The surface that this binder covered on its target, a glyoxalase from Flavobacteriia, was mostly helical. Nonpolar side chains and glycines lay along it, together with asparagines, glutamines and a positively charged patch. The binder was a minibinder of 85 residues. All the structures and binding effects described here were computed rather than measured, and they may be mistaken.

Target sequence: MNKKERPILSDLVNEGTSELEKFQNEIIRPVIKMQHDLLIASFKQYLQKRKIDFSVLSDQKKRSRISSIFKTDNNYKNMTLGFIVGHFSTDEFTFYTANVSEVNKRILQIITQRIKDSITELL

Starting binder: MSEEVREGLKRIRAVIEEKLRNLEGADKIKSVAELIMAVLDELPEEGGEEYVFAIGTTIQAELNAGRSLEEILKAVKKVVEKALA

Computed backbone of the complex, before any changes:
């Protein structure tokens, strides 16, 4: 057996991941940052309307509740997704429609973490 | 559209109309957050998804354009009325 090294096709291995990561970092994260005040105001109103008093919860329970809301409340998830997707250009929306499941997952994960990092603004 | 969705949209329209009658002294972001909650309360999870999403995109577009609370409410009302037509 000869010891020829096999060519590595690194571009093919990473191309799909690179496109989604690029969209996340160049589009999703900046748009979410622009929506910070709306995201915080809507979440504060959500807590009030659902009678959830964050001030009596431990830090761990606050974080768990935030995750639970974005995991289980489909209407709130859909409203929140609308806030972000509504900022997309035509080309960005075309990418979105081709990658709905993965883009939605990234949007919701980033928003969830942003609200967790902003708990002092919710009090 | 289902009857539940149609009735939910009518109730959302009524909330918007009440807010339009009570603009004086209203805080824009708080009033928008209250409208968001009314939408979430009135639309069923099944069959309401597209309207929830459409209202969210409309609110964002209006806020990004620097629109007043009155303009935001009117824009969301148009979305609701188009759905009911």

From the binder's second helix, I36, V39 and L40 gathered around target M79, while D41 formed salt bridges with target K49 and R50. The loop that followed passed target N74 and N75. The third helix laid V52, F53, T57, Q60 and N64 along the target stretch from N75 to H87, with binder L63 against target L38. Each variant was made from the best design so far and compared with it.

The first variant combined E45->D with Q60->Y, and its predicted grip on the target was far looser than before. Binder E45 had hydrogen-bonded to target N74 from the loop, and binder Q60 had rested against target Q35, F83 and H87. The variant could not be placed reliably on the target, so there were no new contacts to read, and the two swaps could not be judged separately.

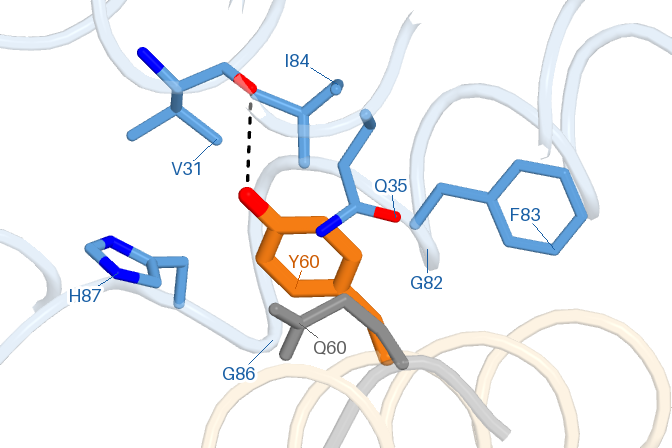
Binder swap Q60->Y near target Q35, F83 and H87, with the old side chain in gray, the new one in orange and target residues in blue. Only one of the repeated predictions is pictured each time, with dashes for its possible hydrogen bonds; a bond that most other predictions lack is treated as absent in the text.

V52->T together with Q60->Y, it would seem from the modelling, left affinity far lower. Binder V52, on the third helix, had lain against target N75, N78 and M79. Threonine keeps valine's branched shape but trades a methyl for a hydroxyl. Whether that mattered was unclear, since the tyrosine came with it and no dependable complex emerged.

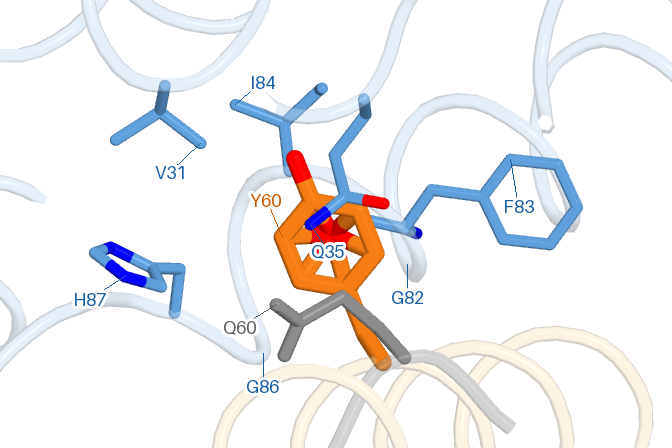
Binder swap Q60->Y among target Q35, G82, F83, G86 and H87.

In the F53->Y variant, predicted recognition of the target was much poorer. The binder's phenylalanine had covered target L81, G82 and V85, a nonpolar patch. Tyrosine adds only a hydroxyl, which may have lacked room or been buried without a hydrogen-bond partner. That remained an inference, because the variant's position on the target was uncertain.

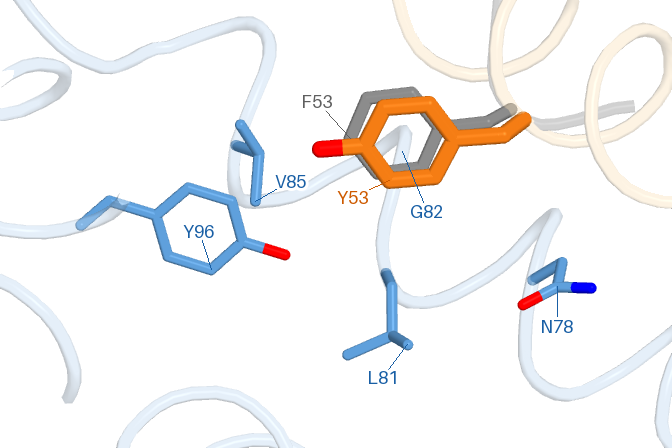
Binder swap F53->Y beside target L81, G82, V85 and Y96.

The T57->H variant's modelled hold on the target was looser than before. Binder T57 had sat over target G82 and G86. Histidine kept those contacts, reached target V85 and showed a backbone-to-backbone hydrogen bond with target G82, so the contacts alone did not explain the loss. Glycines let a neighbouring helix come very close, and a bulky polar ring may have suited that narrow space poorly.

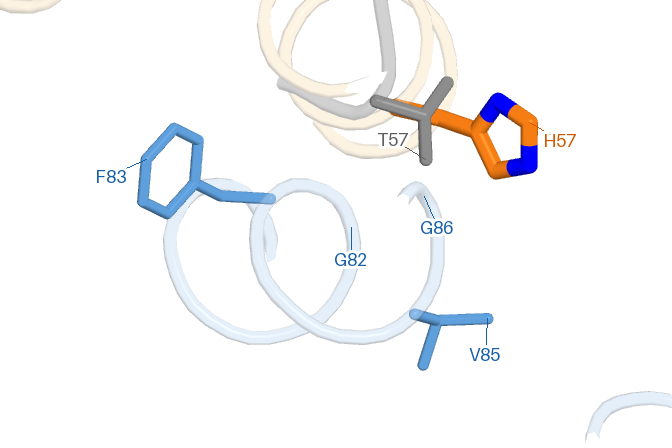
Binder swap T57->H facing target G82, V85 and G86.

Q60->F appeared to leave the computed affinity much lower. No trustworthy arrangement replaced the one in which the glutamine had met target Q35, F83 and H87. Because this swap came alone, it suggested that an aromatic ring was too large here, and that the tyrosine could have been enough to account for the earlier paired losses.

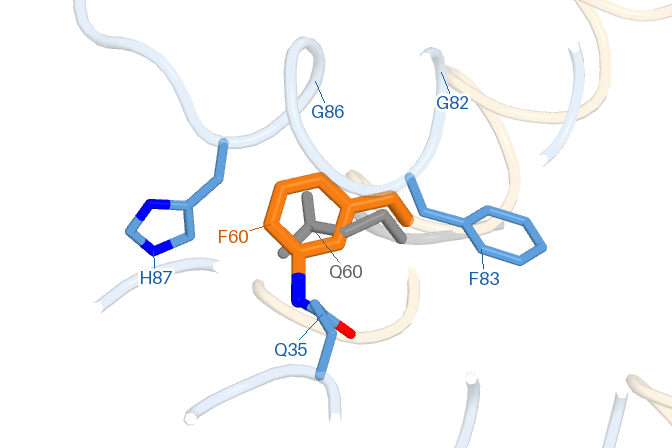
Binder swap Q60->F with target Q35, F83 and H87.

With E45->T, recognition of the target was predicted to be intact. Threonine gave up the glutamate's hydrogen bond to target N74 and only grazed target N74 and N75. That bond therefore seemed dispensable, at least with a small polar residue in the loop. The swap was not kept, and the starting binder remained the best design so far.

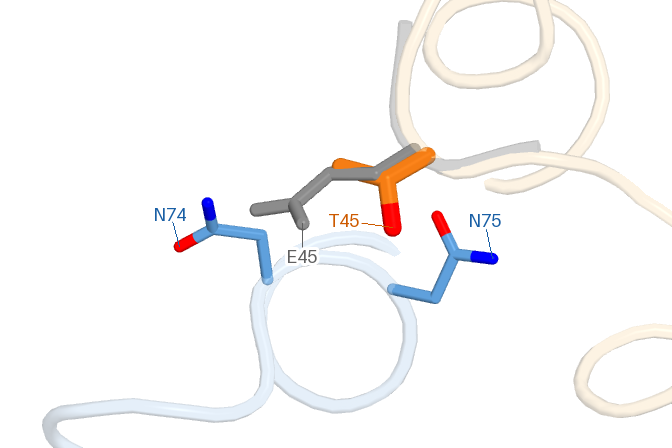
Binder swap E45->T next to target N74 and N75.

The variant pairing T57->S with Q60->Y had a far weaker predicted grip. Serine removed a methyl from the side chain that had faced target G82 and G86, while tyrosine again replaced the glutamine beside target F83. The binding geometry was unresolved, and since an aromatic ring at position 60 had already fared badly alone, little could be learned about serine.

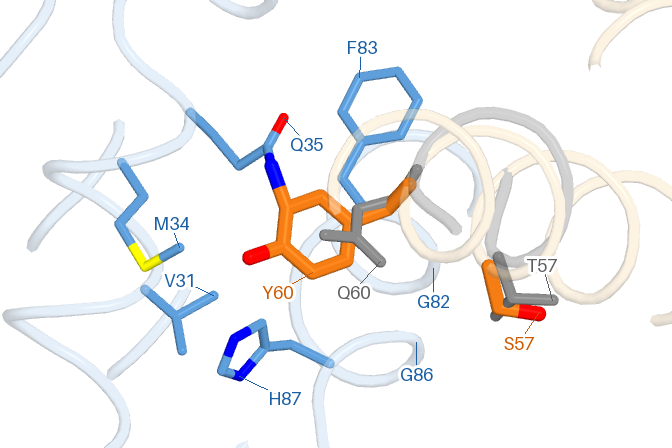
Binder swaps Q60->Y and T57->S near target Q35, G82, F83, G86 and H87.

It would seem that A54->I with Q60->R left the expected affinity far lower. Binder A54 had made no lasting contact with the target, whereas binder Q60 had been within the interface. Arginine, long and charged, might have crowded target F83 and H87, or isoleucine might have disturbed the binder's own packing. With no reliable model of the complex, both readings stayed open.

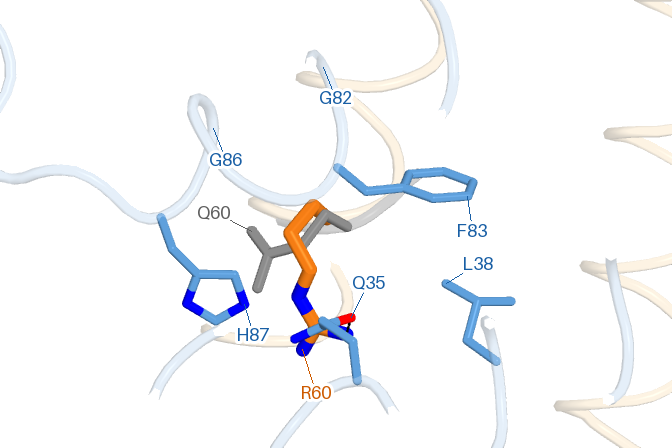
Binder swap Q60->R among target Q35, L38, F83 and H87.

In the T57->V variant, computed recognition of the target was better. Valine lay over target G82 and G86 just as threonine had, and binder Q60 now touched target G86 too. Valine and threonine are nearly the same shape, so the likely gain came from putting a methyl in place of a hydroxyl, which is costly to strip of water. This became the best design so far, and V57 was carried forward.

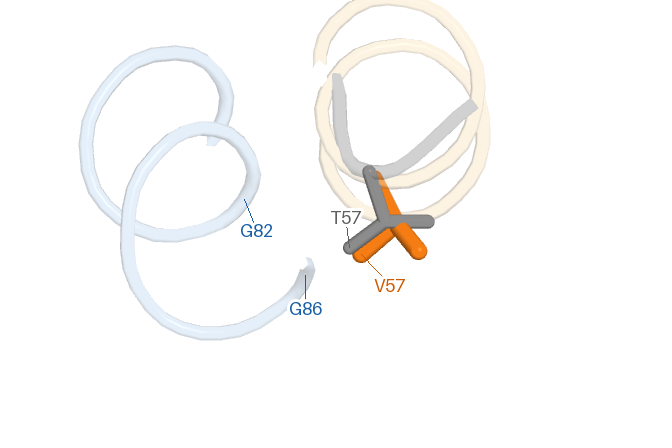
Binder swap T57->V over target G82 and G86.

The E45->M variant was predicted to hold the target more loosely. The hydrogen bond and close contact with target N74 disappeared, and methionine merely brushed target N75. Threonine had lost the same bond without penalty, so the cost may have come from leaving a long, greasy side chain in polar surroundings.

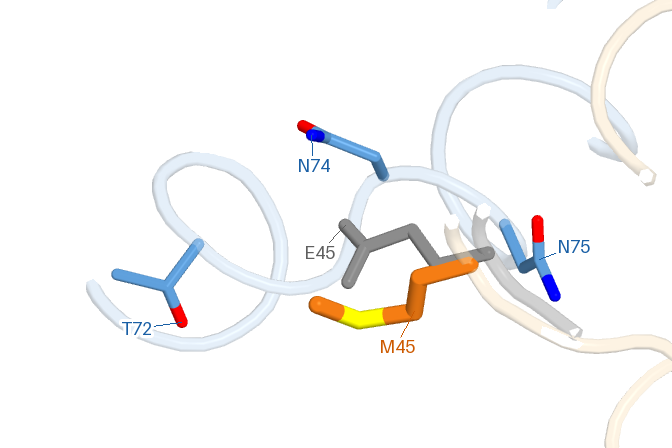
Binder swap E45->M near target T72, N74 and N75.

N64->T, by the calculations, left affinity lower. In the best design so far, binder N64 both touched target H87 and hydrogen-bonded to it. Threonine kept the contact but not the bond, perhaps because its hydroxyl could not reach as far as the asparagine's amide.

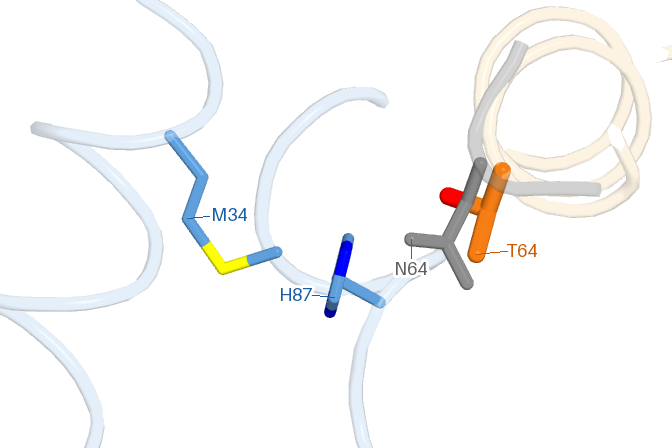
Binder swap N64->T beside target M34 and H87.

For E45->K, modelled recognition was poorer. Lysine only skimmed target N74 and N75 and did not replace the glutamate's hydrogen bond. Taken with methionine and threonine, this suggested that the loop tolerated a compact replacement better than a long, flexible one that found no partner.

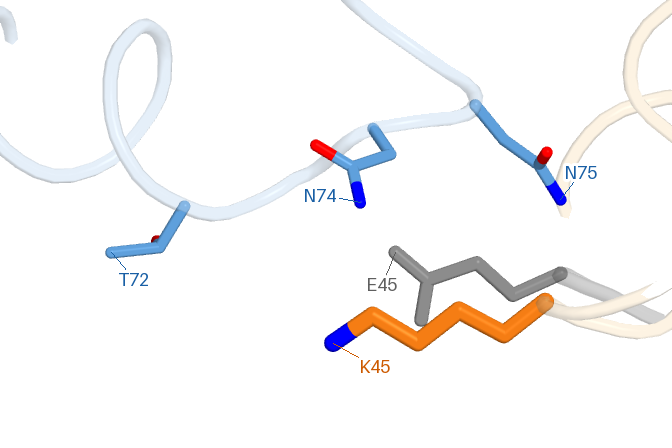
Binder swap E45->K alongside target T72, N74 and N75.

The N64->V variant's computed grip was far looser than that of the best design so far. Valine still touched target H87 but had no polar group to bond with it, and binder L63 lost its contact with target L38. Both replacements at position 64 had now removed the hydrogen bond, and the additional loss next door might explain why valine cost more.

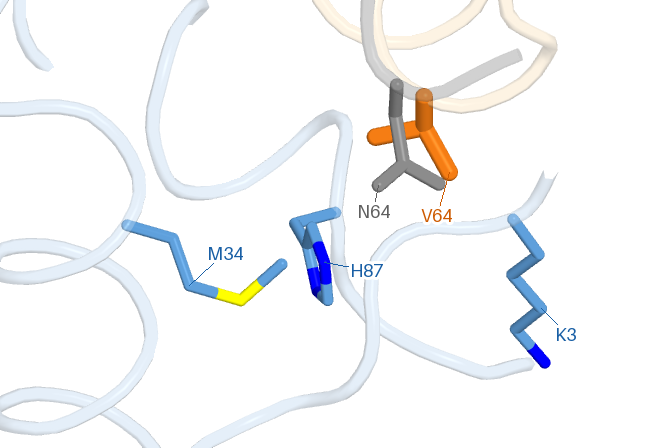
Binder swap N64->V with target K3, M34 and H87.

D41->N together with G56->Q seemed to leave predicted affinity lower. Binder D41 lost its salt bridge to target R50, and the neutral asparagine simply leaned on target K49. Binder G56 had scarcely reached target M79, G82 and F83, whereas glutamine settled against them and hydrogen-bonded to the backbone of M79.

Elsewhere, binder P44 gained a backbone hydrogen bond to target N75, and binder E49 and F53 met target N78. Binder M37, V39 and E45, however, no longer rested on target K49, M79 and N74, respectively. The lost charge pair may have outweighed the gains, or the glutamine may have shifted the helices, since neither swap was tried alone.

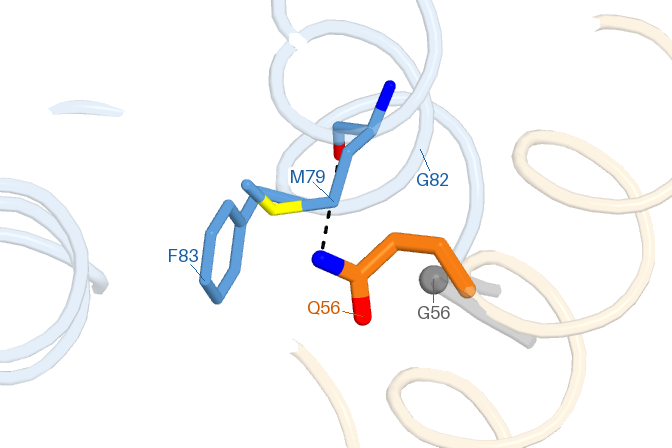
Binder swap G56->Q facing target M79, G82 and F83.

In the V57->N variant, recognition was expected to be much poorer. Valine had spanned target G82 and G86, but asparagine touched only G86. This agreed with the histidine and threonine results: the glycine surface seemed to favor a compact nonpolar group, having no side chains with which to satisfy an amide.

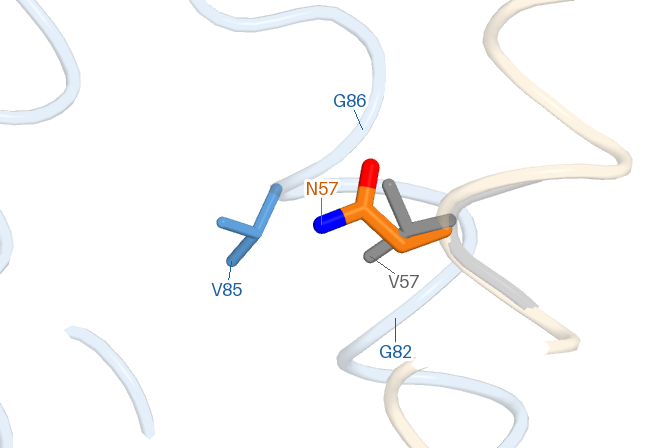
Binder swap V57->N near target G82, V85 and G86.

The I72->V variant's predicted grip on the target was far tighter than before. Neither residue, on the binder's fourth helix, made steady contact with the target. Yet binder I59 now met target L38, and binder Q60 gained a hydrogen bond to the backbone of target G86. Removing one carbon may have let the binder's helices settle differently, an indirect effect that the contacts could not confirm. This variant, carrying V57 and V72, became the best design so far.

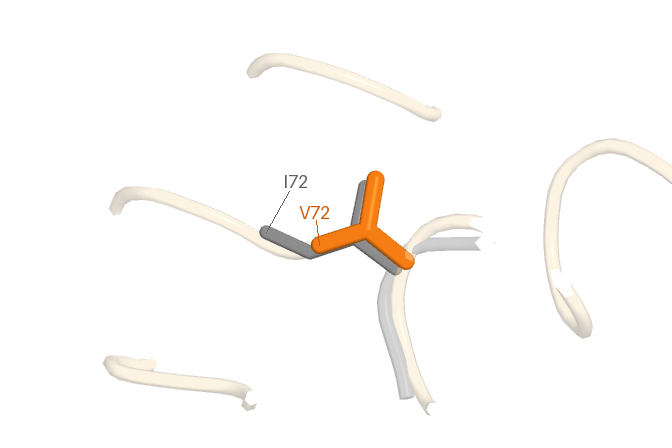
Binder swap I72->V, with no target residue close enough to be drawn.

It would seem that A33->L combined with Q60->A left the modelled affinity higher. On the second helix, binder A33 had been touching only target Q45, and leucine extended to target A41 and S42 as well. Alanine at position 60 stayed against target F83 but gave up the glutamine's hydrogen bonds to target Q35 and G86, along with its contacts with G86 and H87. Binder I29 picked up target M1, while binder L40 and I59 parted from target Y46 and L38, respectively.

Leucine may have filled spare room, and alanine, which favors helices, may have eased a tight spot, but the credit could not be divided between them. Both swaps were carried into the new best design so far.

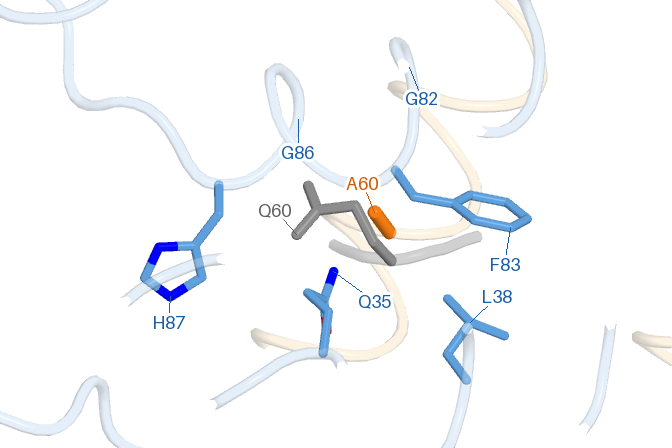
Binder swap Q60->A among target Q35, F83, G86 and H87.

In the K28->V variant, predicted recognition was essentially intact. Binder K28, on the second helix, had only glanced against target M1. Valine made no steady contact, and binder I29 also lost touch with M1, which suggested that this end of the target contributed little. The swap was not kept.

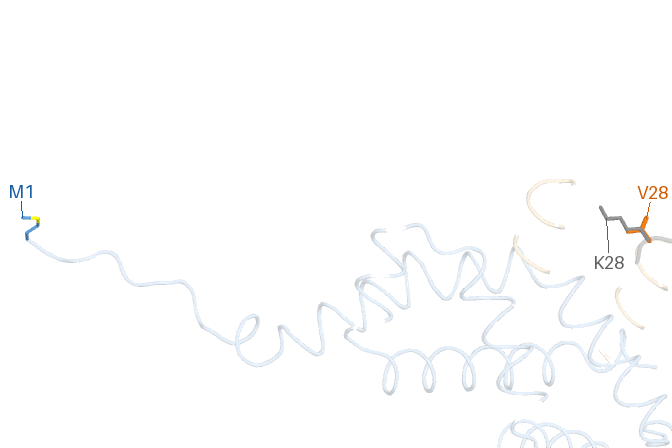
Binder swap K28->V near target M1.

The best design overall carried A33->L, T57->V, Q60->A and I72->V. It was predicted to bind far better than the starting binder, and its interface was modelled with confidence.

Final binder: MSEEVREGLKRIRAVIEEKLRNLEGADKIKSVLELIMAVLDELPEEGGEEYVFAIGVTIAAELNAGRSLEEVLKAVKKVVEKALA

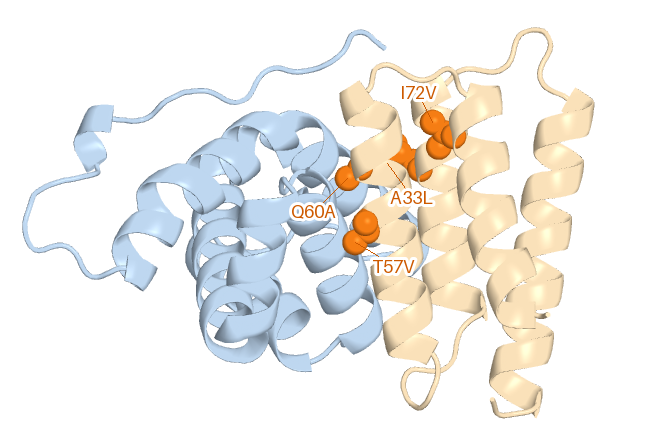
The whole final complex, with the target in pale blue, the binder in pale orange and the side chains that differ from the start as orange spheres.

The predictions favored a close, largely nonpolar fit along the target helix bearing M79, G82, F83 and G86. Binder I36, V39, L40 and V52 surrounded target M79, although none was changed alone. Binder position 53 did much better with phenylalanine than with tyrosine, and position 57 did best with a compact valine over the glycines. Leucine at 33 and alanine at 60 were favored as a pair, and valine at 72 showed that a residue away from the interface could matter greatly.

Around that core, the predictions favored keeping binder N64 beside target H87 and, less certainly, the negative charge of binder D41 beside target K49 and R50. Binder position 45 accepted glutamate or threonine. The choices to avoid in the binder were aromatic rings and probably arginine at 60, histidine or asparagine at 57, an added hydroxyl at 53, short branched residues at 64, and methionine or lysine at 45.